Engineer: The site includes a phenylalanine in a loop, with an arginine and a glutamate nearby in the sequence. It belongs to a DUF4124 domain-containing protein from Hydrogenophaga, and the binder is a nanobody.

The target sequence is: MHTRSLAPLLFALALLGAGAPANAADAPPAGAPDIWRWTDRFGHLHYTPKIDIPPERRAFAEPASAPLPPGTTACDAAWNRYRANQACFDAFRVVGGGLKPDAFRYCQELPQPQPCR

The starting nanobody is: QVQLQESGGGLVQPGGSLRLSCTASESISSLYIMGWYRQISGKERELVARINLRKGATDYSDSVKGRFTITRDNTKNTVYLQMNSLKRGDTAVYYCNALKWRGGEYRNIWGQGTQVTVSS

Here is the predicted structure of the unmutated complex.
């Protein structure tokens, strides 16, 4: 059983946590997708690994684990987590629809949230 | 419903400057992204500049980098677009845009637009 220190390091702070709260923070395992949320030039929201973000958009993007704006609800947070986990699994899909064996090691299965009121 | 009010458009000579303002009807700290798009006659609406209201990070189209600057004033719930070194190709209707988390998704909110005309 691993300690909570792996989970609380906010998945997105993995690059040796340069500036991370836990100074000796471990990077996430090699091959774990670093899922970010970002909007394209038309305003459409995407969840993808950081490496898939167009370079000109990366400074604007933020980790999917980053806090949502003030005024968001628990329902909004649940949808953000759900979409980030879908993107995690999508990073492990192969042509033909299967998953690479390590998907469940790195990605959390979450139920789809109820629609927000 | 969040409403966006633009101001500051007008007629200006090439090389001139204008400052657009967009005031939101609620605190901009509850919004995710605010920015400016423009529609040049006969073309699709395109990004000009936007700011992540939580991080302060900014994003510009290539055609305006170095000439336009987006800033914000949280106390006035306002985002500004400083437009310097204006060119005739900058003539367009400029729209304020905000993205707000609601219902587990981003929702786009648009102002009614303000005309900027650059002509000699």

How should I read the comparisons?

Analyst: All structures and outcomes here are computed, and no experiment supports them. Numbering runs sequentially along each chain, without an antibody scheme. Every substitution is in the nanobody, and each variant is compared with the parent sequence, meaning the best design so far.

Engineer: What does leucine in place of Asp59 do in CDR2?

Analyst: It ranks lower. The swap trades a charge for a hydrophobic group, but neither the starting design nor the variant settles into a reliable pose, so there are no contacts to explain the drop.

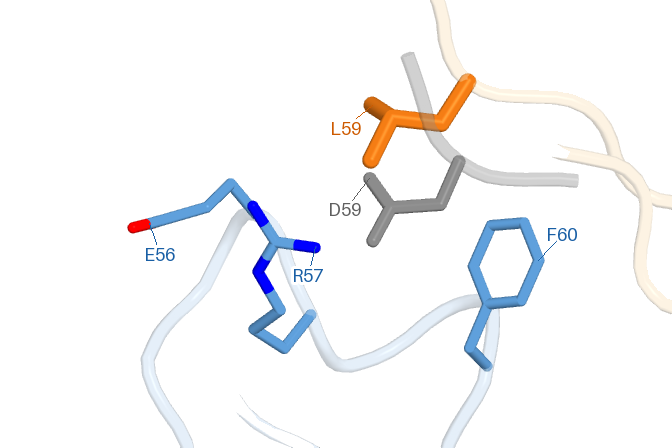
Leucine in place of Asp59 near target Glu56, Arg57 and Phe60, with the old side chain gray, the new one orange and target residues blue. Dashes in these pictures mark polar contacts in a single prediction; the text goes by what most predictions agree on, which may be fewer bonds.

Engineer: What about tryptophan in place of Ser29, glycine in place of Arg54 and threonine in place of Gly104?

Analyst: The calculation disfavors them. They touch all three CDRs, adding bulk to the first and third and removing a charge from the second. The placement remains uncertain, leaving the cause unknown.

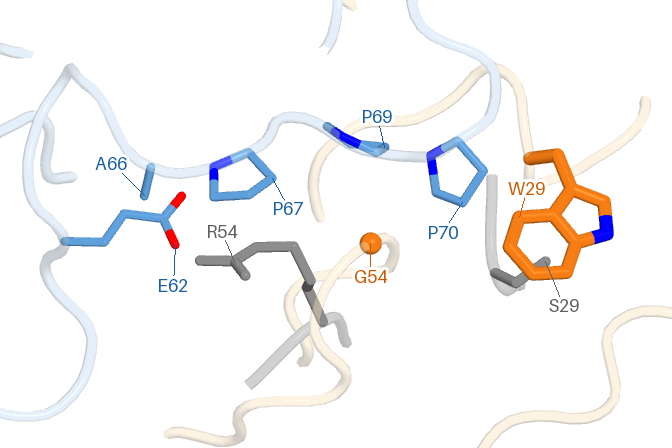
Glycine in place of Arg54 and tryptophan in place of Ser29, with target Glu62, Ala66, Pro67, Pro69 and Pro70.

Engineer: And leucine in place of Ile33, glutamine in place of Lys55 and methionine in place of Thr58?

Analyst: This set is expected to hurt. These CDR1 and CDR2 changes yield no dependable pose to interpret, and the starting design remains the parent sequence.

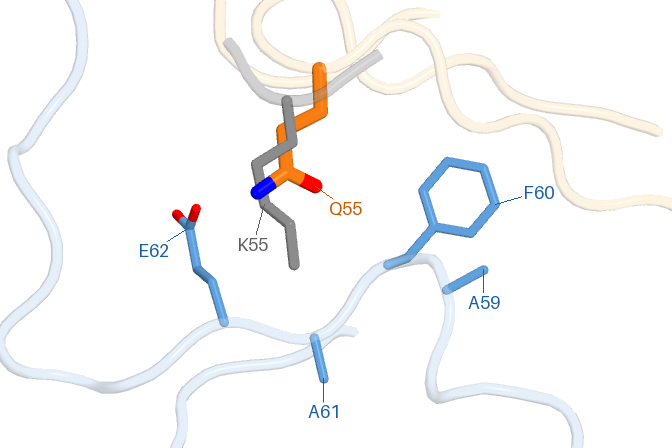
Glutamine in place of Lys55, with target Ala59, Phe60, Ala61 and Glu62.

Engineer: How about valine in place of Ile33, lysine in place of Arg54 and leucine in place of Tyr106?

Analyst: Together they are predicted to strengthen binding greatly, and a well-defined pose appears. Val33 in CDR1 rests against target Phe60, Lys54 in CDR2 forms a salt bridge with target Glu62, and Leu106 in CDR3 meets target Leu45. Each new side chain is smaller than the old, which may let the surfaces close together, though no single one can take the credit. All three enter the parent sequence.

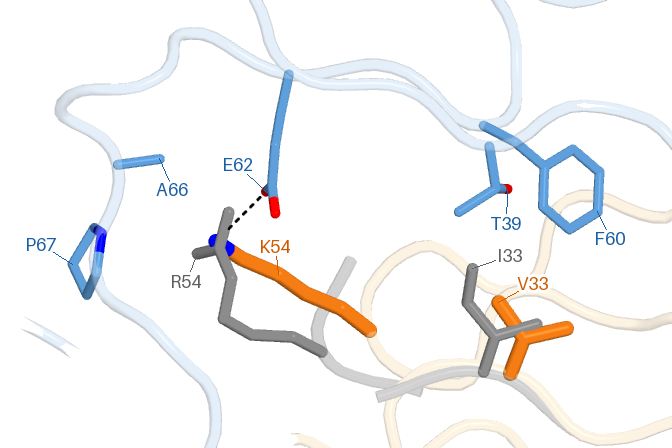
Lysine in place of Arg54 and valine in place of Ile33, with target Thr39, Phe60, Glu62, Ala66 and Pro67.

Engineer: What follows from histidine in place of Tyr32, glutamate in place of Arg50 and valine in place of Asn52?

Analyst: The variant ranks far lower and loses its defined pose. In the parent sequence, Tyr32 hydrogen bonds to target Glu62, and Arg50 and Asn52 lie against target Phe60. Arg50 also hydrogen bonds to target Thr39 and to the backbone there and at Asp40. Glutamate cannot donate such bonds, a plausible cost even though it removes a positive charge near target Arg57.

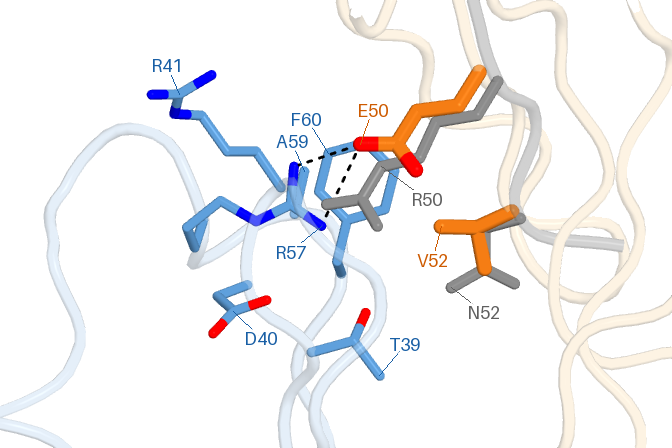
Glutamate in place of Arg50 and valine in place of Asn52, with target Thr39, Asp40, Arg41, Arg57, Ala59 and Phe60.

Engineer: Take methionine in place of Arg50, arginine in place of Asp59 and methionine in place of Leu99.

Analyst: That is computed to be strongly unfavorable, with no reliable placement. Asp59 normally pairs with target Arg57 and touches Phe60, so arginine could turn attraction into repulsion. Methionine cannot reproduce the hydrogen bonds of Arg50, and the fit of CDR3's Leu99 against target Thr39 and Gly43 may suffer too.

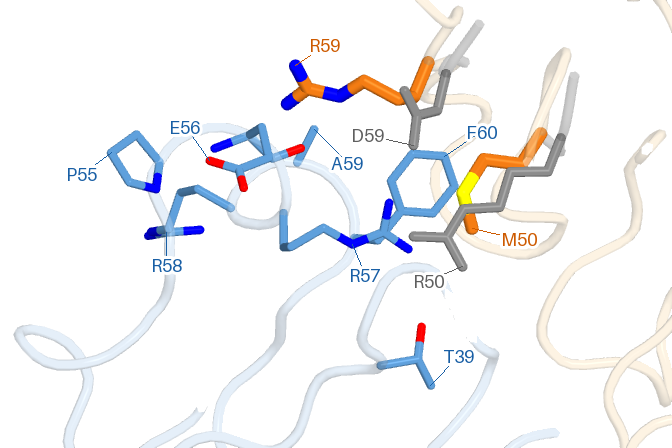
Methionine in place of Arg50 and arginine in place of Asp59, with target Thr39, Glu56, Arg57, Ala59 and Phe60.

Engineer: What about leucine in place of Ile28 and lysine in place of Arg107?

Analyst: The pair is expected to help, and both join the parent sequence. Neither position, in CDR1 and CDR3 respectively, makes lasting contact with the target before or after. An effect on loop shape is conceivable, but the contacts do not explain the gain.

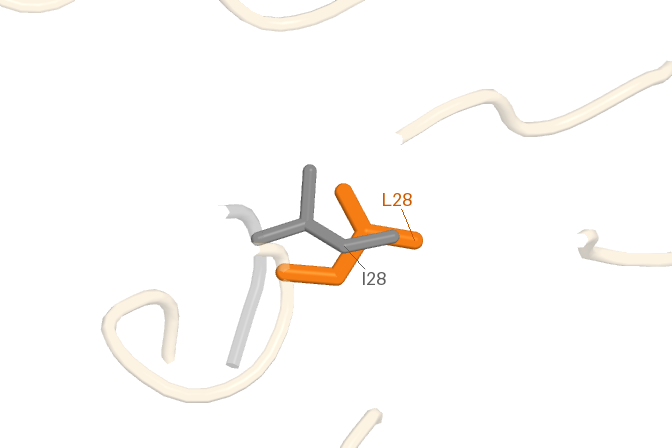
Leucine in place of Ile28, with no target residue near enough to draw.

Engineer: And proline in place of Val33, threonine in place of Arg102 and aspartate in place of Gly104?

Analyst: They are predicted to weaken binding sharply, and the pose becomes uncertain. Proline could distort the backbone where Val33 meets target Phe60. Arg102 only grazes target Asp76, but the backbone of Gly104 hydrogen bonds to target Asp76 and Arg83, and aspartate would bring bulk and a like charge close to Asp76. The shares of blame cannot be separated.

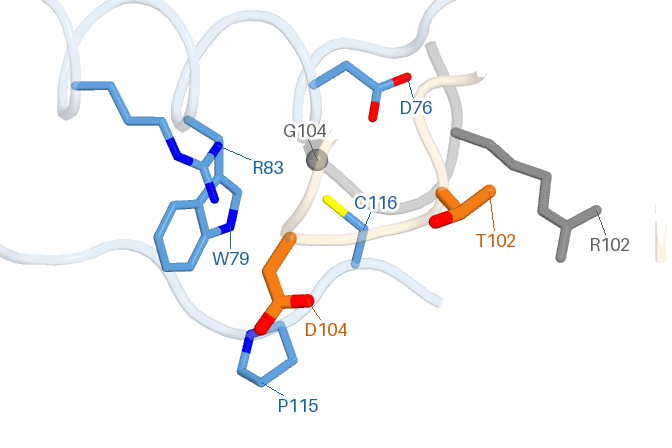
Aspartate in place of Gly104 and threonine in place of Arg102, with target Asp76, Trp79, Arg83 and Cys116.

Engineer: How do threonine in place of Ile51, glutamine in place of Glu105 and phenylalanine in place of Leu106 fare?

Analyst: They rank much lower, although a pose survives. Positions 51 and 105 only skim the target either way, while Phe106 keeps contact with target Leu45 and reaches Thr39. Nanobody Lys54 gains a hydrogen bond to the backbone of target Pro67, and Asn52 loses one to that of target Ala59. These modest exchanges do not readily explain so large a drop.

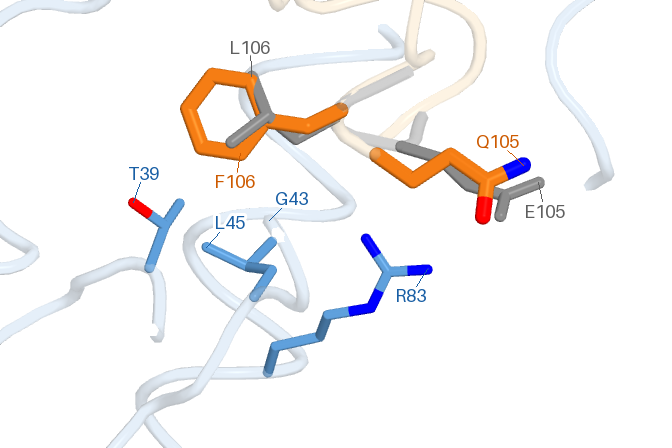
Phenylalanine in place of Leu106 and glutamine in place of Glu105, with target Thr39, Gly43, Leu45 and Arg83.

Engineer: Consider tyrosine in place of Asn52, proline in place of Asp59 and phenylalanine in place of Arg102.

Analyst: The calculation heavily disfavors this variant and finds no trustworthy pose. Asn52 and Asp59 both touch target Phe60 while making polar links, to the target's Ala59 backbone and Arg57 respectively. Tyrosine may be too large for that space, and proline cannot form the salt bridge. Arg102 has little contact to lose.

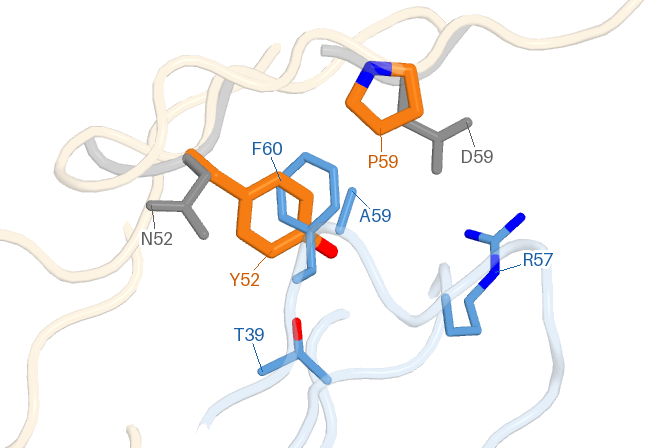
Tyrosine in place of Asn52 and proline in place of Asp59, laid onto the earlier pose, with target Thr39, Arg57, Ala59 and Phe60.

Engineer: What of threonine in place of Arg50, glycine in place of Asp59 and isoleucine in place of Leu99?

Analyst: These are expected to hurt badly, and the placement is lost. Threonine probably cannot reach target Thr39 and Asp40 as arginine does, and glycine offers nothing to target Arg57. Isoleucine also reshapes the side chain facing target Gly43, so the cause may be shared.

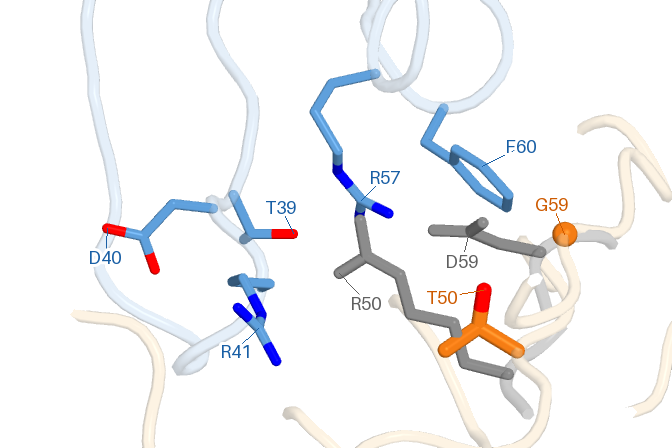
Threonine in place of Arg50 and glycine in place of Asp59, with target Thr39, Asp40, Arg41, Arg57 and Phe60.

Engineer: And alanine in place of Ser29 with serine in place of Arg102?

Analyst: The ranking is essentially unchanged, so the parent sequence stays. Before and after, position 29 brushes target Pro69 and Pro70, and position 102 brushes target Asp76. Both seem peripheral enough to accept small side chains.

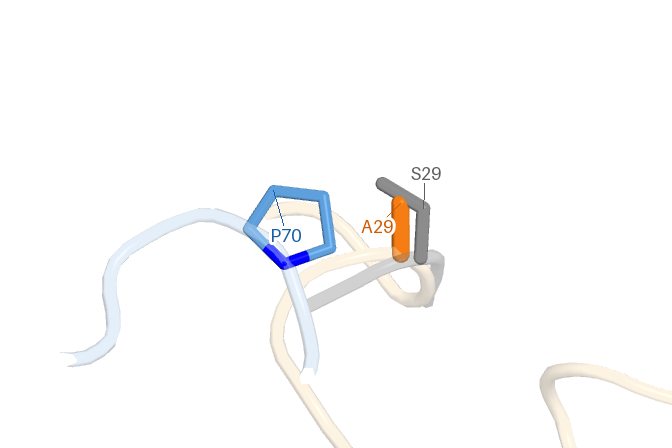
Alanine in place of Ser29, with target Pro70.

Engineer: What does isoleucine in place of Leu106 do alone?

Analyst: It is predicted to weaken binding. Both isomers sit against target Leu45, so the contacts do not distinguish them. Isoleucine branches closer to the backbone, which may suit this spot less well.

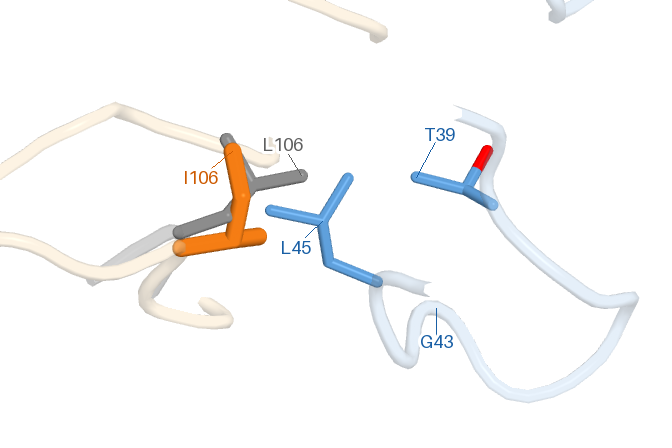
Isoleucine in place of Leu106, with target Thr39, Gly43 and Leu45.

Engineer: What about serine in place of Tyr32?

Analyst: That ranks higher and is carried into the parent sequence. Tyrosine lies against target Thr39 and Glu62 and hydrogen bonds to the latter, whereas serine merely grazes target Pro69. Meanwhile, Trp101 in CDR3 gains contact with target Asn80. Removing the ring may let CDR3 settle better, outweighing the lost contacts.

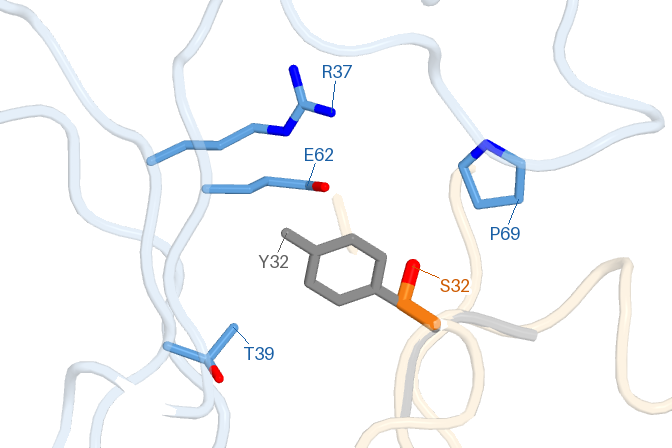
Serine in place of Tyr32, with target Arg37, Thr39, Glu62 and Pro69.

Engineer: And threonine in place of Gly104 by itself?

Analyst: It is computed to be very unfavorable, enough alone to leave the pose unresolved. The backbone hydrogen bonds to target Asp76 and Arg83 probably depend on a close approach or a conformation that glycine allows and a branched side chain hinders.

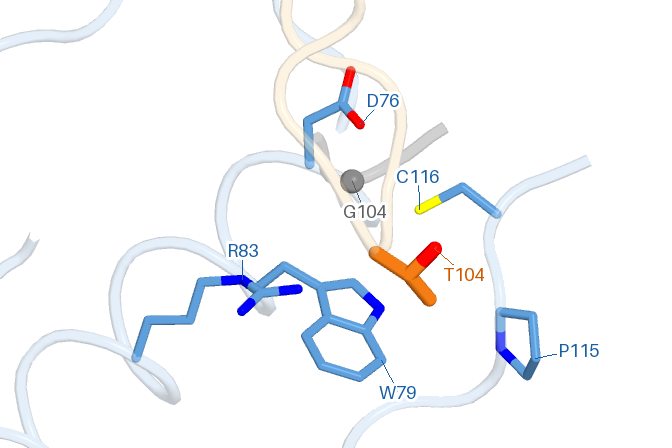
Threonine in place of Gly104, with target Asp76, Trp79, Arg83 and Cys116.

Engineer: How does methionine in place of Lys55 compare?

Analyst: It ranks about level, and lysine stays. The hydrogen bond from Lys55 to the backbone of target Ala61 disappears, with no steady contact replacing it. That bond appears to add little, perhaps because water competes for it.

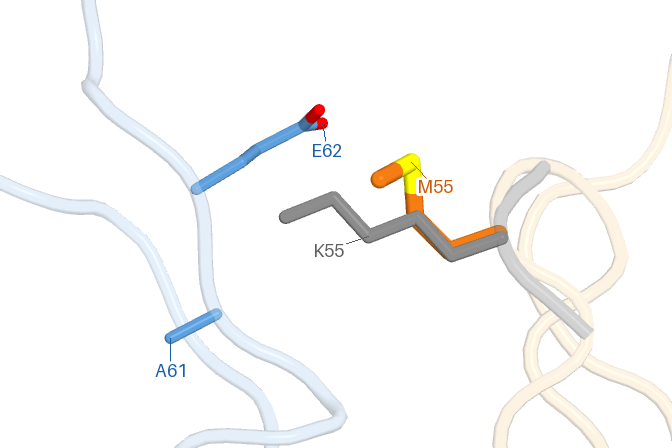
Methionine in place of Lys55, with target Ala61 and Glu62.

Engineer: What happens with methionine in place of Arg50, tyrosine in place of Gly104 and histidine in place of Leu106?

Analyst: The variant is strongly disfavored by the calculation, and the nanobody shifts. Met50 still touches target Phe60 but lacks arginine's hydrogen bonds. Tyr104 lies against target Asn80 and Arg83, its backbone now bonding to target Arg37, while His106 keeps target Leu45 and bonds to target Tyr47. The framework gains contact with target Phe42 and Gly43, but hydrogen bonds to the target's Arg41 and Ala61 backbones go, as does the Lys54 salt bridge. The new contacts apparently cannot repay those losses.

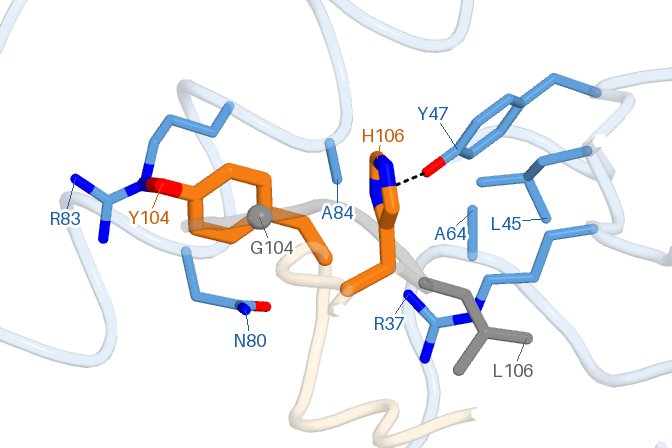
Tyrosine in place of Gly104 and histidine in place of Leu106, with the old binder laid onto the new pose, near target Arg37, Leu45, Tyr47, Asn80 and Arg83.

Engineer: And isoleucine in place of Leu31 with isoleucine in place of Lys55?

Analyst: Predicted binding hardly changes, and neither is kept. Position 31 in CDR1 gives up a faint touch on target Pro69. Ile55 only skims target Ala59, again suggesting that lysine's hydrogen bond is dispensable.

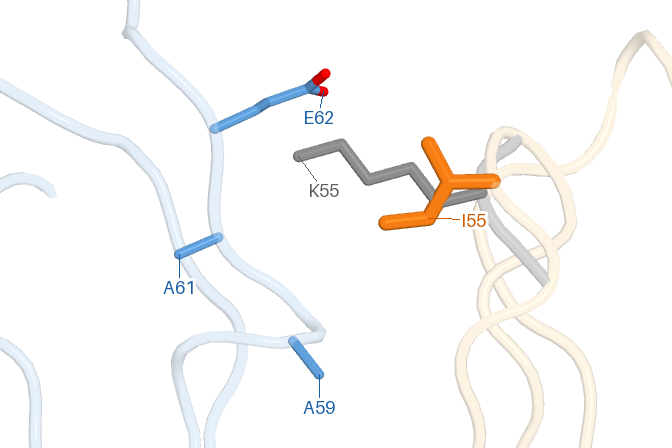
Isoleucine in place of Lys55, with target Ala59, Ala61 and Glu62.

Engineer: Which design comes out best overall?

Analyst: The one carrying Leu28, Ser32, Val33, Lys54, Leu106 and Lys107. It ranks far above the start and has a confidently predicted interface.

Its sequence is: QVQLQESGGGLVQPGGSLRLSCTASESLSSLSVMGWYRQISGKERELVARINLKKGATDYSDSVKGRFTITRDNTKNTVYLQMNSLKRGDTAVYYCNALKWRGGELKNIWGQGTQVTVSS

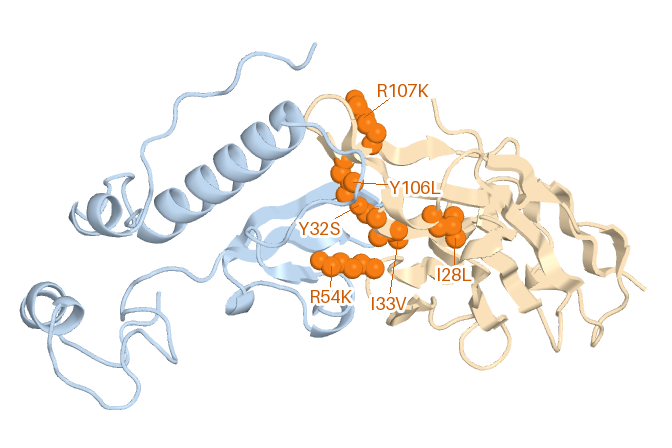
The final complex, with the target pale blue, the nanobody pale orange and side chains that differ from the start as orange spheres.

Engineer: So what does this target want from a binder?

Analyst: The predictions favor surrounding target Phe60 with a compact hydrophobic Val33 and with Arg50, Asn52 and Asp59, which also make polar links. Arg50 donates hydrogen bonds at target Thr39 and Asp40, acidic Asp59 pairs with target Arg57, and basic Lys54 pairs with target Glu62. Their individual worth in this pose is inferred, since none is changed alone there. Framework Tyr37 and Leu47 meet target Arg41.

In CDR3, the modelled interface has Leu99 against target Thr39 and Gly43, and the broad ring of Trp101 against target Leu45, Leu68, Pro69, Thr72, Asp76 and Asn80. Single substitutions favor glycine at 104, leucine over isoleucine at 106 and, in CDR1, serine over tyrosine at 32. Nanobody positions 29, 31, 55 and 102 look tolerant. The predictions argue against adding a side chain at 104 or stripping the polar links around target Phe60.